# Substitutions in a minibinder against a Rhodospirillales FecR family protein

The target is a FecR family protein from Rhodospirillales, or possibly one domain of it.

Target sequence: MLPDRNPGFGRRLFLRMTTALCAAMGLPGLALAADSVGAVTKLRGQARAARSGGNVMLAEPAKKDDGTMVAGTPIEAGDGIVTGPGARLKIEFKDGSVITLGENSKLNIDTAKFAGSKRDIAATLLDGVVRAAVAKAGEGSSFEISSSLVTSAARGTEWIMSIRDQTTSLLVLEGTVNAKGIGETLDDLPNAPISKGVDLGQKQGLAVGEPARALGMDPNDMGKVINWKAEKIDKLVSSTEF

Starting binder sequence: DDDFEEFYALVLARAEELFREWAAALASGEMSREEVLAKADEKRRIIERFSGDSPSFQNFKREILRLFDEFMASVQ

A model of the two together, with the target as the first chain:
Amino acid sequence: MLPDRNPGFGRRLFLRMTTALCAAMGLPGLALAADSVGAVTKLRGQARAARSGGNVMLAEPAKKDDGTMVAGTPIEAGDGIVTGPGARLKIEFKDGSVITLGENSKLNIDTAKFAGSKRDIAATLLDGVVRAAVAKAGEGSSFEISSSLVTSAARGTEWIMSIRDQTTSLLVLEGTVNAKGIGETLDDLPNAPISKGVDLGQKQGLAVGEPARALGMDPNDMGKVINWKAEKIDKLVSSTEF
Amino acid sequence: DDDFEEFYALVLARAEELFREWAAALASGEMSREEVLAKADEKRRIIERFSGDSPSFQNFKREILRLFDEFMASVQ
Repeated sequence: MLPDRNPGFGRRLFLRMTTALCAAMGLPGLALAADSVGAVTKLRGQARAARSGGNVMLAEPAKKDDGTMVAGTPIEAGDGIVTGPGARLKIEFKDGSVITLGENSKLNIDTAKFAGSKRDIAATLLDGVVRAAVAKAGEGSSFEISSSLVTSAARGTEWIMSIRDQTTSLLVLEGTVNAKGIGETLDDLPNAPISKGVDLGQKQGLAVGEPARALGMDPNDMGKVINWKAEKIDKLVSSTEF
Repeated sequence: DDDFEEFYALVLARAEELFREWAAALASGEMSREEVLAKADEKRRIIERFSGDSPSFQNFKREILRLFDEFMASVQ
């Protein structure tokens, strides 16, 4: 009986692992091509990924003087990605889905699994701004981006999540995104919204902030659709464009 | 413009709703003065710890803390 184990033959990697096996598991060079979930396709400024073996500086694809191409840095599940001031970072996943991080952003790639036409990707934005363009996938697939306040889930869509001043905002650029509030109220009010979510269409969005949670506002009561004004849309879009 | 002005206005309106609910609970005897003050102080302390650098966040924080102070003074 094998739980899941991985084809890099680090099957024992899922165990707490003892000495030598953990060291073998931690050799990123051996696992990069086989265990990658995507790669950097464009970079402006500085960006890094935090991994068990330490930080990796991210680089976009490049063409050498002799005409050969150097691929962009592979991305692994579990990476904690950080971008610097003025940065833009684009990552393409194996299914063709793309994320772009703006400046001063922190994103954890929590899960990225691909099996046939099915894809399951989950990421957590800790700070900054992320834009996702999600490829269509087989039934039962998922693509989610969360903050501490909101989970946004989409299929075949494009949207932006931004965190600023203790507040998560969403803007849908194309398609439909389901947004669900996360967690407990900070009040004695029972049953923090385990909401059905709200569906957001093009140019729609919402904002959910910690001050609202402190006052016991249900995120879905604040989920009245916000039709973003053009200048706010332009500001969010430009924060994730090169 | 600040991206969150409309959101902050909703939060301020919710705070005033909450004060009315607490005042009603006090008047009906559902909550004691001590209970109302304790809940208001708890929420005020949580909000006071939030930080942000935009002008609209700073204005919002100043205004909501002022509203809490006014409410708590009116209950005492």

All structures and binding effects described here are computational predictions, not measurements.

## F7->Y + S51->Q

In the starting design, the first template, F7 of helix 1 rests against target T167, A207, V208, G209, A212 and M222. Binder loop residue S51 only grazes target D165 and Q166.

The variant is predicted to bind about as well, so the template stays. Y7 adds hydrogen bonds to the target backbone at G209 and A212, and the Q51 backbone bonds to target Q166. Lost packing, of Y7 on target M222 and binder V11 on target L215, may offset these gains.

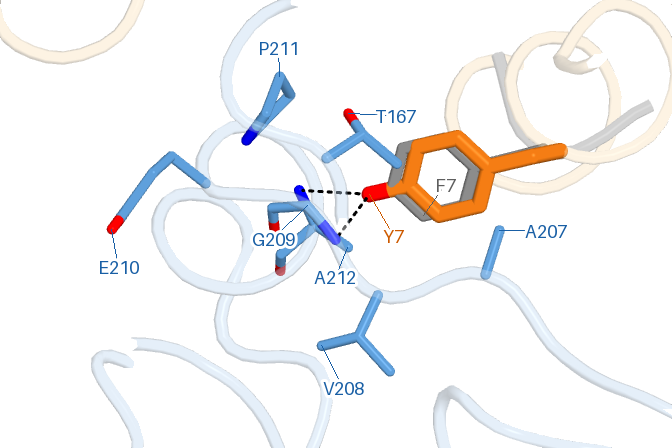
F7->Y near target T167, A207, G209 and A212, with the old side chain gray, the new one orange and target residues blue. Here and below, any dashes link polar atoms that lie close in one sampled model; the description keeps to bonds found in a majority of the models.

## A15->M + F50->Y

Binder A15, in helix 1, has marginal contact with target L215, while loop residue F50 lies against target Q166, E210, P211 and A214.

The pair is predicted to diminish binding and is dropped. No reliable bound arrangement emerges, so contacts cannot explain the result.

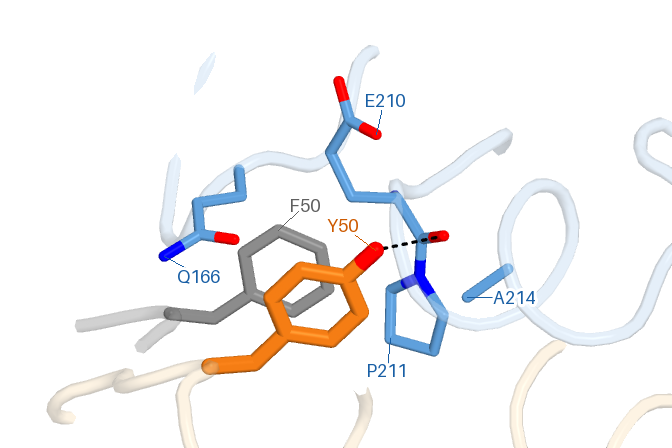
F50->Y with target Q166, E210, P211 and A214.

## K43->I + G52->R

K43, in the binder's helix 2, hydrogen-bonds to the backbone of target A214. Binder loop residue G52 just brushes target D165.

This variant is predicted to bind worse and is set aside. Its placement on the target is uncertain. Isoleucine cannot supply the lysine's hydrogen bond, but either substitution could be responsible.

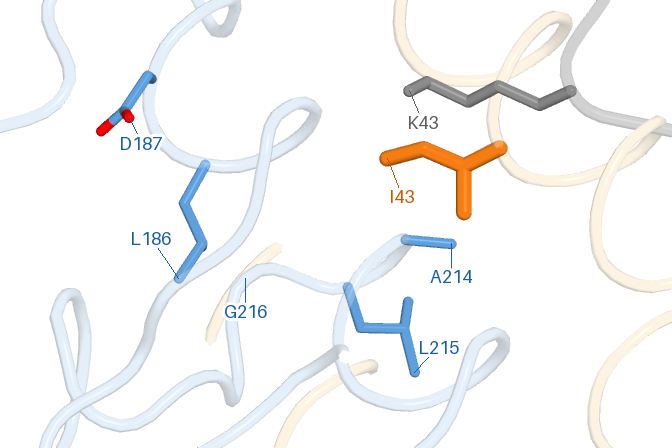
K43->I with target L186, D187, A214, L215 and G216.

## D3->E + L10->W

Near the binder's N-terminus, D3 hardly reaches target R164, W228, K232 and K235. L10, in helix 1, skims target M217.

Together the substitutions are predicted to boost binding, and the variant becomes the template. E3 lies against target W228, and W10 covers target M217 and G223, although binder R14 loses its hydrogen bond to the target L215 backbone. Both larger side chains plausibly bridge gaps that the originals left open.

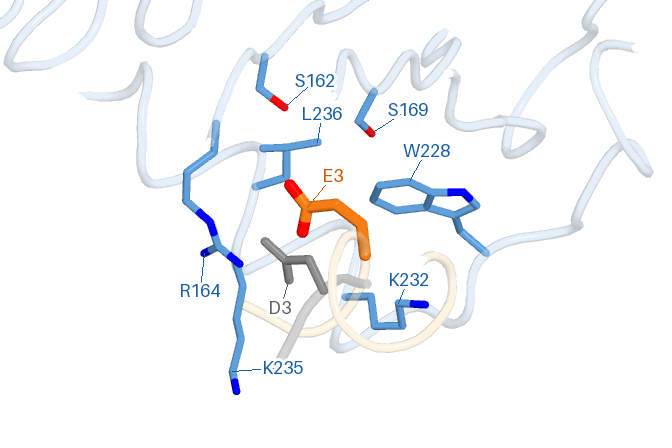
D3->E with target S162, R164, S169, W228 and K232.

## I46->R

Binder I46, in helix 2, makes only glancing contact with target A214.

With arginine here, the design is predicted to bind better, and R46 joins the template. It forms a salt bridge with target E210, hydrogen-bonds to the target R213 backbone and leans on A214. A long, positive side chain appears to reach polar partners that isoleucine cannot use, outweighing the loss of binder K43's bond to target A214.

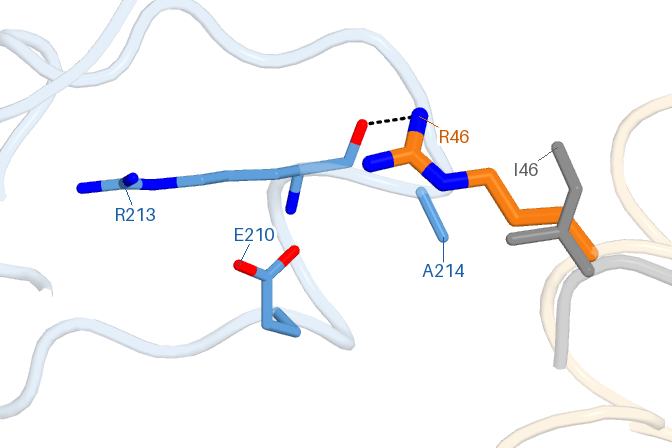
I46->R with target E210, R213 and A214.

## F4->L + F7->Y

Binder F4, in the N-terminal loop, sits on target S162, R164, T167 and S169. F7 contacts target T167, A207, V208, G209, P211 and A212.

The variant is predicted to bind far better, and both substitutions are carried forward. L4 keeps only target R164 and T167, while the Y7 hydroxyl bonds to the target backbone at G209 and A212. Binder E3 gains a backbone hydrogen bond to target K232, and W10 reaches target M222. The smaller leucine may let its neighbors settle closer. Since F7->Y brought no predicted gain alongside S51->Q, the benefit may depend on L4 or on the updated template.

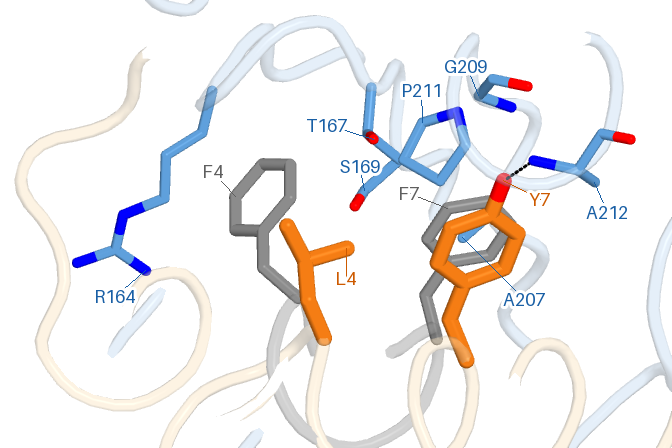
F4->L + F7->Y with target R164, T167, S169, G209 and A212.

## E3->T + W10->L

Binder E3 now hydrogen-bonds to target S169 and, through its backbone, to K232. W10 spans target A212, M217, M222 and G223.

The design is predicted to bind far worse, so the template is unchanged. T3 touches target W228 but lacks those hydrogen bonds, L10 finds no stable partner, and binder E6 loses a salt bridge with target K232. Both replacements are probably too short, though their effects cannot be separated.

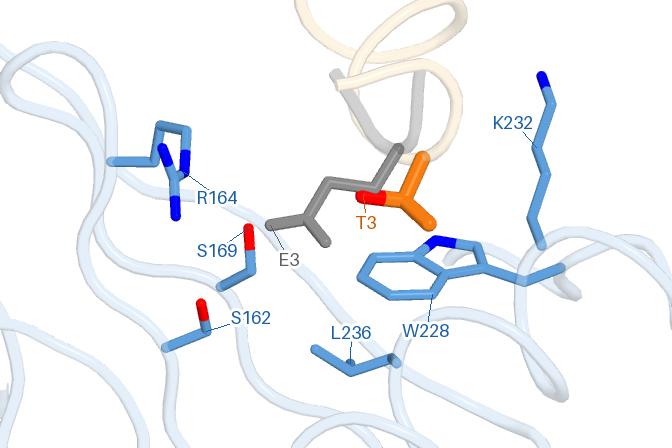
E3->T with target S162, R164, S169, W228 and K232.

## F68->Y

F68, in the binder's helix 3, rests on target L215.

The added hydroxyl is predicted to diminish binding sharply and is not kept. Y68 still meets target L215, but binder Y7 loses packing on target P211 and A212, and W10 on A212. A polar group may fit this nonpolar spot poorly and shift helix 1.

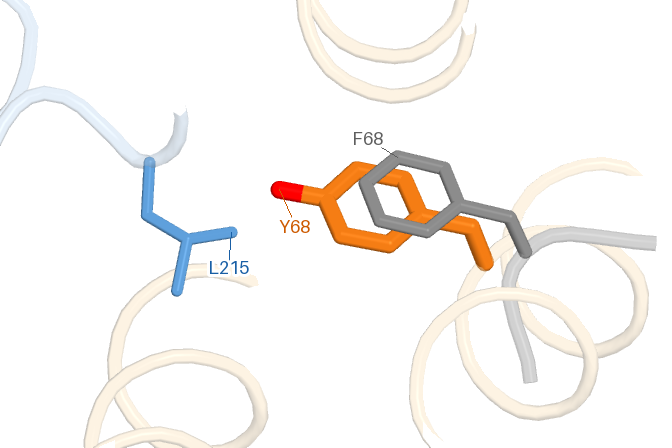
F68->Y with target L215.

## A15->Y + F57->L

In the template, binder A15 lies against target L215, and F57 of helix 3 against target D165.

This combination is predicted to bind much worse and is discarded. Y15 adds a hydrogen bond to the target P211 backbone, and L57 still touches target D165. However, binder E3 and E6 lose their bonds to target K232, and Y7 leaves P211. Bulk at position 15 may displace helix 1, although L57 could also contribute.

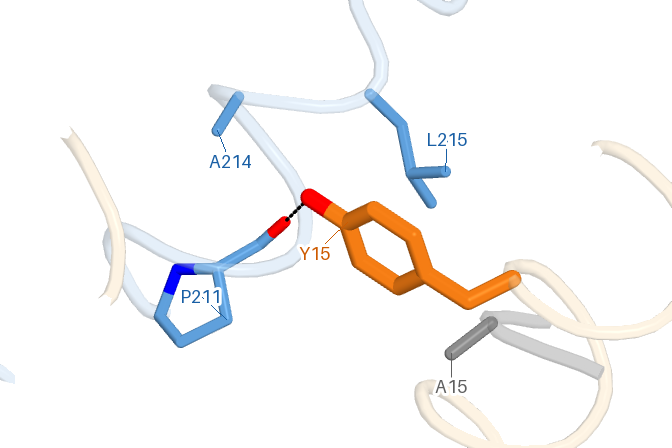
A15->Y with target P211, A214 and L215.

## F50->L + S54->K

In the loop between binder helices 2 and 3, F50 contacts target Q166, E210, P211 and A214, and S54 hydrogen-bonds to target D165.

The variant is predicted to bind better and replaces the template. L50 retains target E210 and P211, while K54 lies against target D165, close to the like-charged R164. Binder R46 gains a hydrogen bond to the target A214 backbone, and S51 gains one to target Q166. The loop may seat more favorably, but neither substitution can be credited alone.

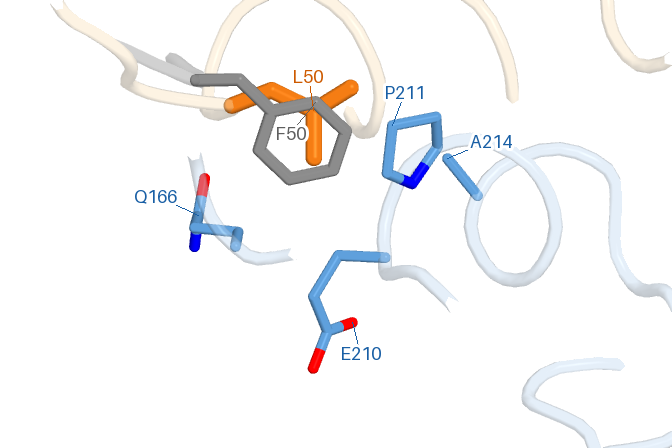
F50->L with target Q166, E210, P211 and A214.

## R46->L + F60->Y

Binder R46 now forms a salt bridge with target D187, bonds to the A214 backbone and rests on L186 and A214. F60, in helix 3, lies on target P211.

These substitutions are predicted to diminish binding and are not retained. L46 keeps only packing on target A214, and Y60 stays on target P211. Losing arginine's polar contacts is a likely cost, consistent with its earlier advantage over isoleucine, though Y60 may share the blame.

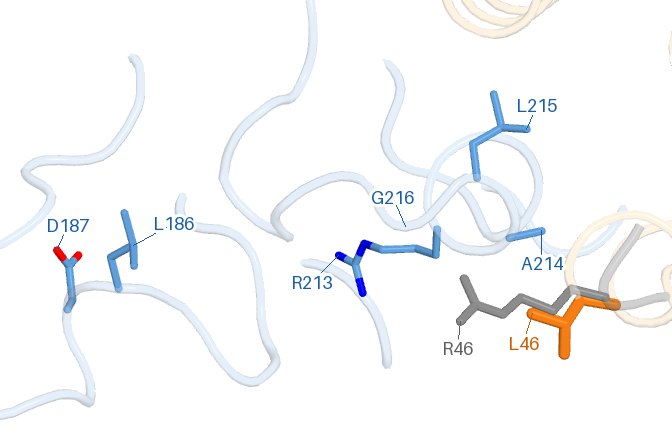
R46->L with target L186, D187, R213 and A214.

## S51->G + F57->L

Binder S51 hydrogen-bonds to target Q166 through both backbone and side chain, and F57 covers target D165.

The result is predicted to bind worse, and the template stands. G51 keeps only the backbone bond, L57 remains on target D165, and binder D53 loses its backbone bond to that residue. Glycine may loosen the loop, and leucine may support it less well than a ring.

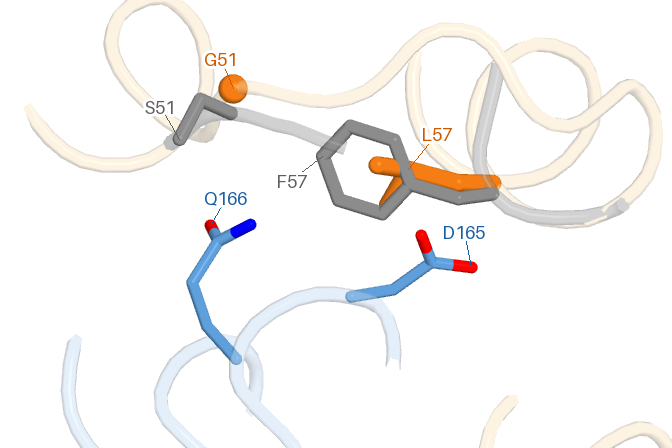
S51->G + F57->L with target D165 and Q166.

## E6->D

Binder E6, in helix 1, forms a salt bridge with target K232.

Shortening it leaves predicted binding essentially unchanged, and the template keeps E6. D6 preserves the salt bridge and also touches target I226, suggesting that either acid can reach the flexible lysine.

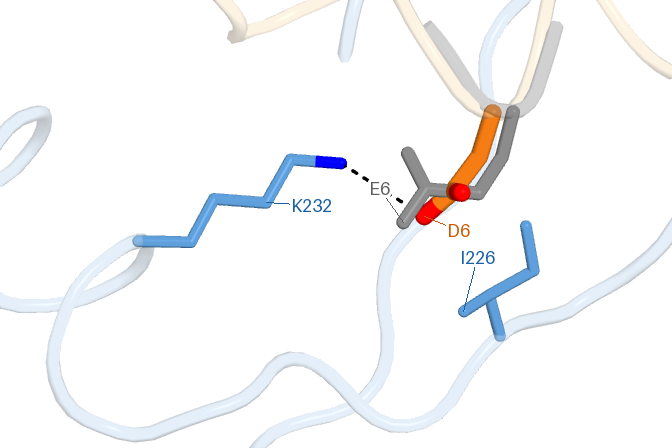
E6->D with target I226 and K232.

## E3->Y + F68->L

Binder E3 hydrogen-bonds to target S162 and S169, forms a salt bridge with R164 and bonds through its backbone to K232. F68 contacts target L215.

The variant is predicted to bind far worse and is dropped. Y3 keeps the bond to target S162 and lies against R164, S169, W228 and K232, but the salt bridge is gone. L68 has no lasting target contact. The lost charge and the lost packing could both matter.

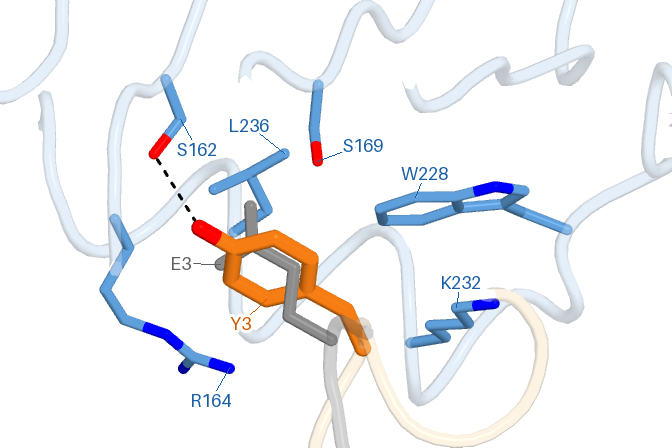
E3->Y with target S162, R164, S169, W228 and K232.

## R14->W + F57->R

R14, in the binder's helix 1, lies along target M217, and F57 sits on target D165.

Predicted binding is greatly diminished, so neither substitution is kept. W14 contacts target L215 and M217, while R57 bonds to the target D165 backbone and reaches P211. Meanwhile binder Y7 loses packing on target G209 and A212, and E3 its bond to S169. The new contacts seem to come at the expense of established ones.

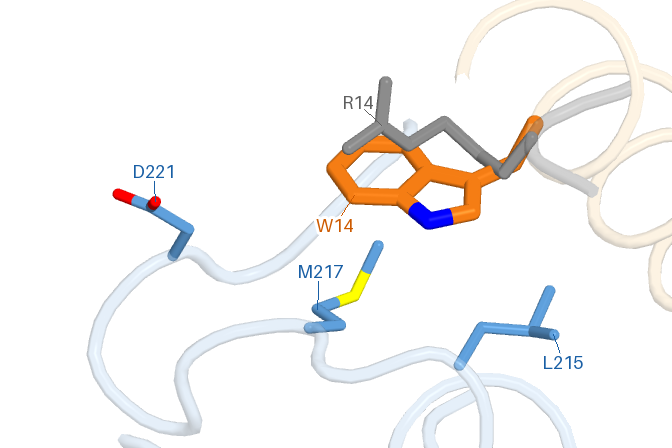
R14->W with target L215, M217 and D221.

## E3->D + G52->S

Binder E3 links target S162, S169, R164 and K232, whereas G52 scarcely meets target D165.

This design is predicted to bind much worse and is set aside. D3 forms salt bridges with target R164 and K232 but misses both serines. S52 hydrogen-bonds to target D165, while binder E6 loses its bridge to K232 and S51 its side-chain bond to Q166. Charge alone may be insufficient at position 3, or replacing glycine may strain the loop.

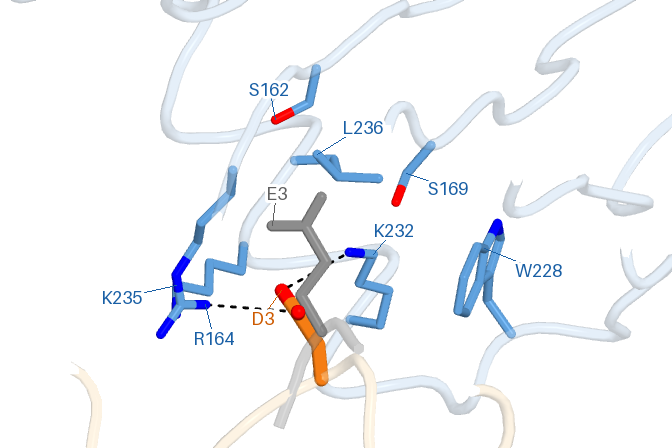
E3->D with target S162, R164, S169 and K232.

## F57->K

The ring of binder F57 lies against target D165.

Lysine here is predicted to diminish binding severely, and F57 stays. Despite its complementary charge, K57 only skims target D165 and Q166, and binder E3 loses its hydrogen bonds to target S162, S169 and K232. The ring probably helps position the binder, which fits the setbacks in variants carrying leucine or arginine here.

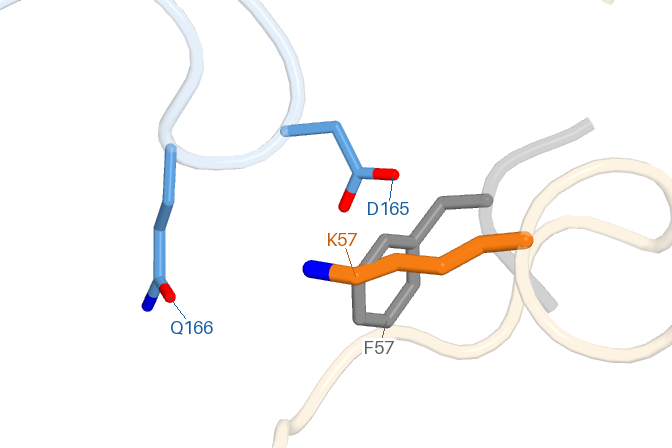
F57->K with target D165 and Q166.

## E3->Q + W10->F

Binder E3 pairs its charge with target R164 and bonds to S162, S169 and K232. W10 covers target A212, M217, M222 and G223.

The variant is predicted to bind worse and is not adopted. Q3 contacts only target R164, with a hydrogen bond in place of the salt bridge, and F10 retains only target M217. Each conservative change appears to give up something useful, charge in one case and ring area in the other.

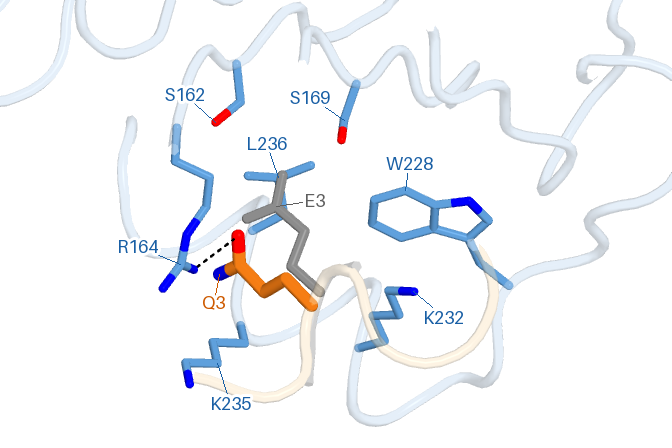
E3->Q with target S162, R164, S169 and K232.

## The final design

The best design carries D3->E + F4->L + F7->Y + L10->W + I46->R + F50->L + S54->K. It is predicted to bind far better than the starting design, and its interface is modelled with confidence.

Final binder sequence: DDELEEYYAWVLARAEELFREWAAALASGEMSREEVLAKADEKRRRIERLSGDKPSFQNFKREILRLFDEFMASVQ

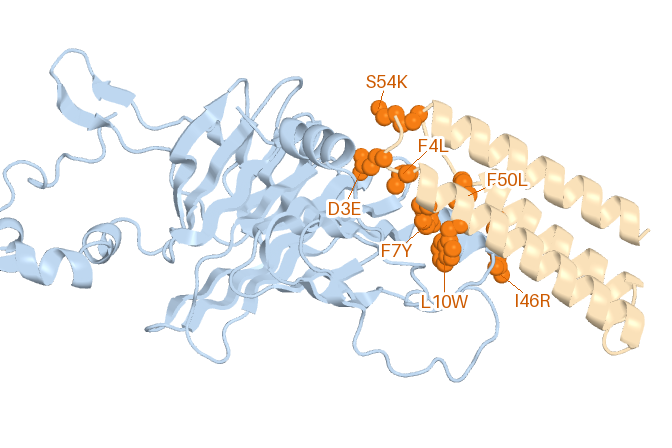
The final complex, with the target pale blue, the binder pale orange and side chains that differ from the start as orange spheres.

## What the predictions favor

Along the binder's N-terminus and helix 1, the predictions favor glutamate at position 3 to reach target S162, R164 and S169, and either acid at 6 for target K232. Leucine at 4 works together with tyrosine at 7, whose hydroxyl bonds to the target backbone at G209 and A212. Tryptophan at 10 covers the target surface around M217 and M222. Most of these preferences come from paired substitutions.

Target P211 and L215 take nonpolar partners, including binder V11, A15, L50, F60 and F68. Arginine at binder position 46 suits the target's nearby acids and backbone carbonyls. Binder S51, D53, K54 and F57 hold the target loop at D165 and Q166.

The clearest things to avoid are a hydroxyl on binder F68 and lysine in place of F57. Paired variants also argue against shortening or neutralizing E3, shrinking W10, enlarging A15, and replacing K43, R46 or G52. New contacts offer little predicted benefit when they disturb those already made by binder E3, Y7 and W10.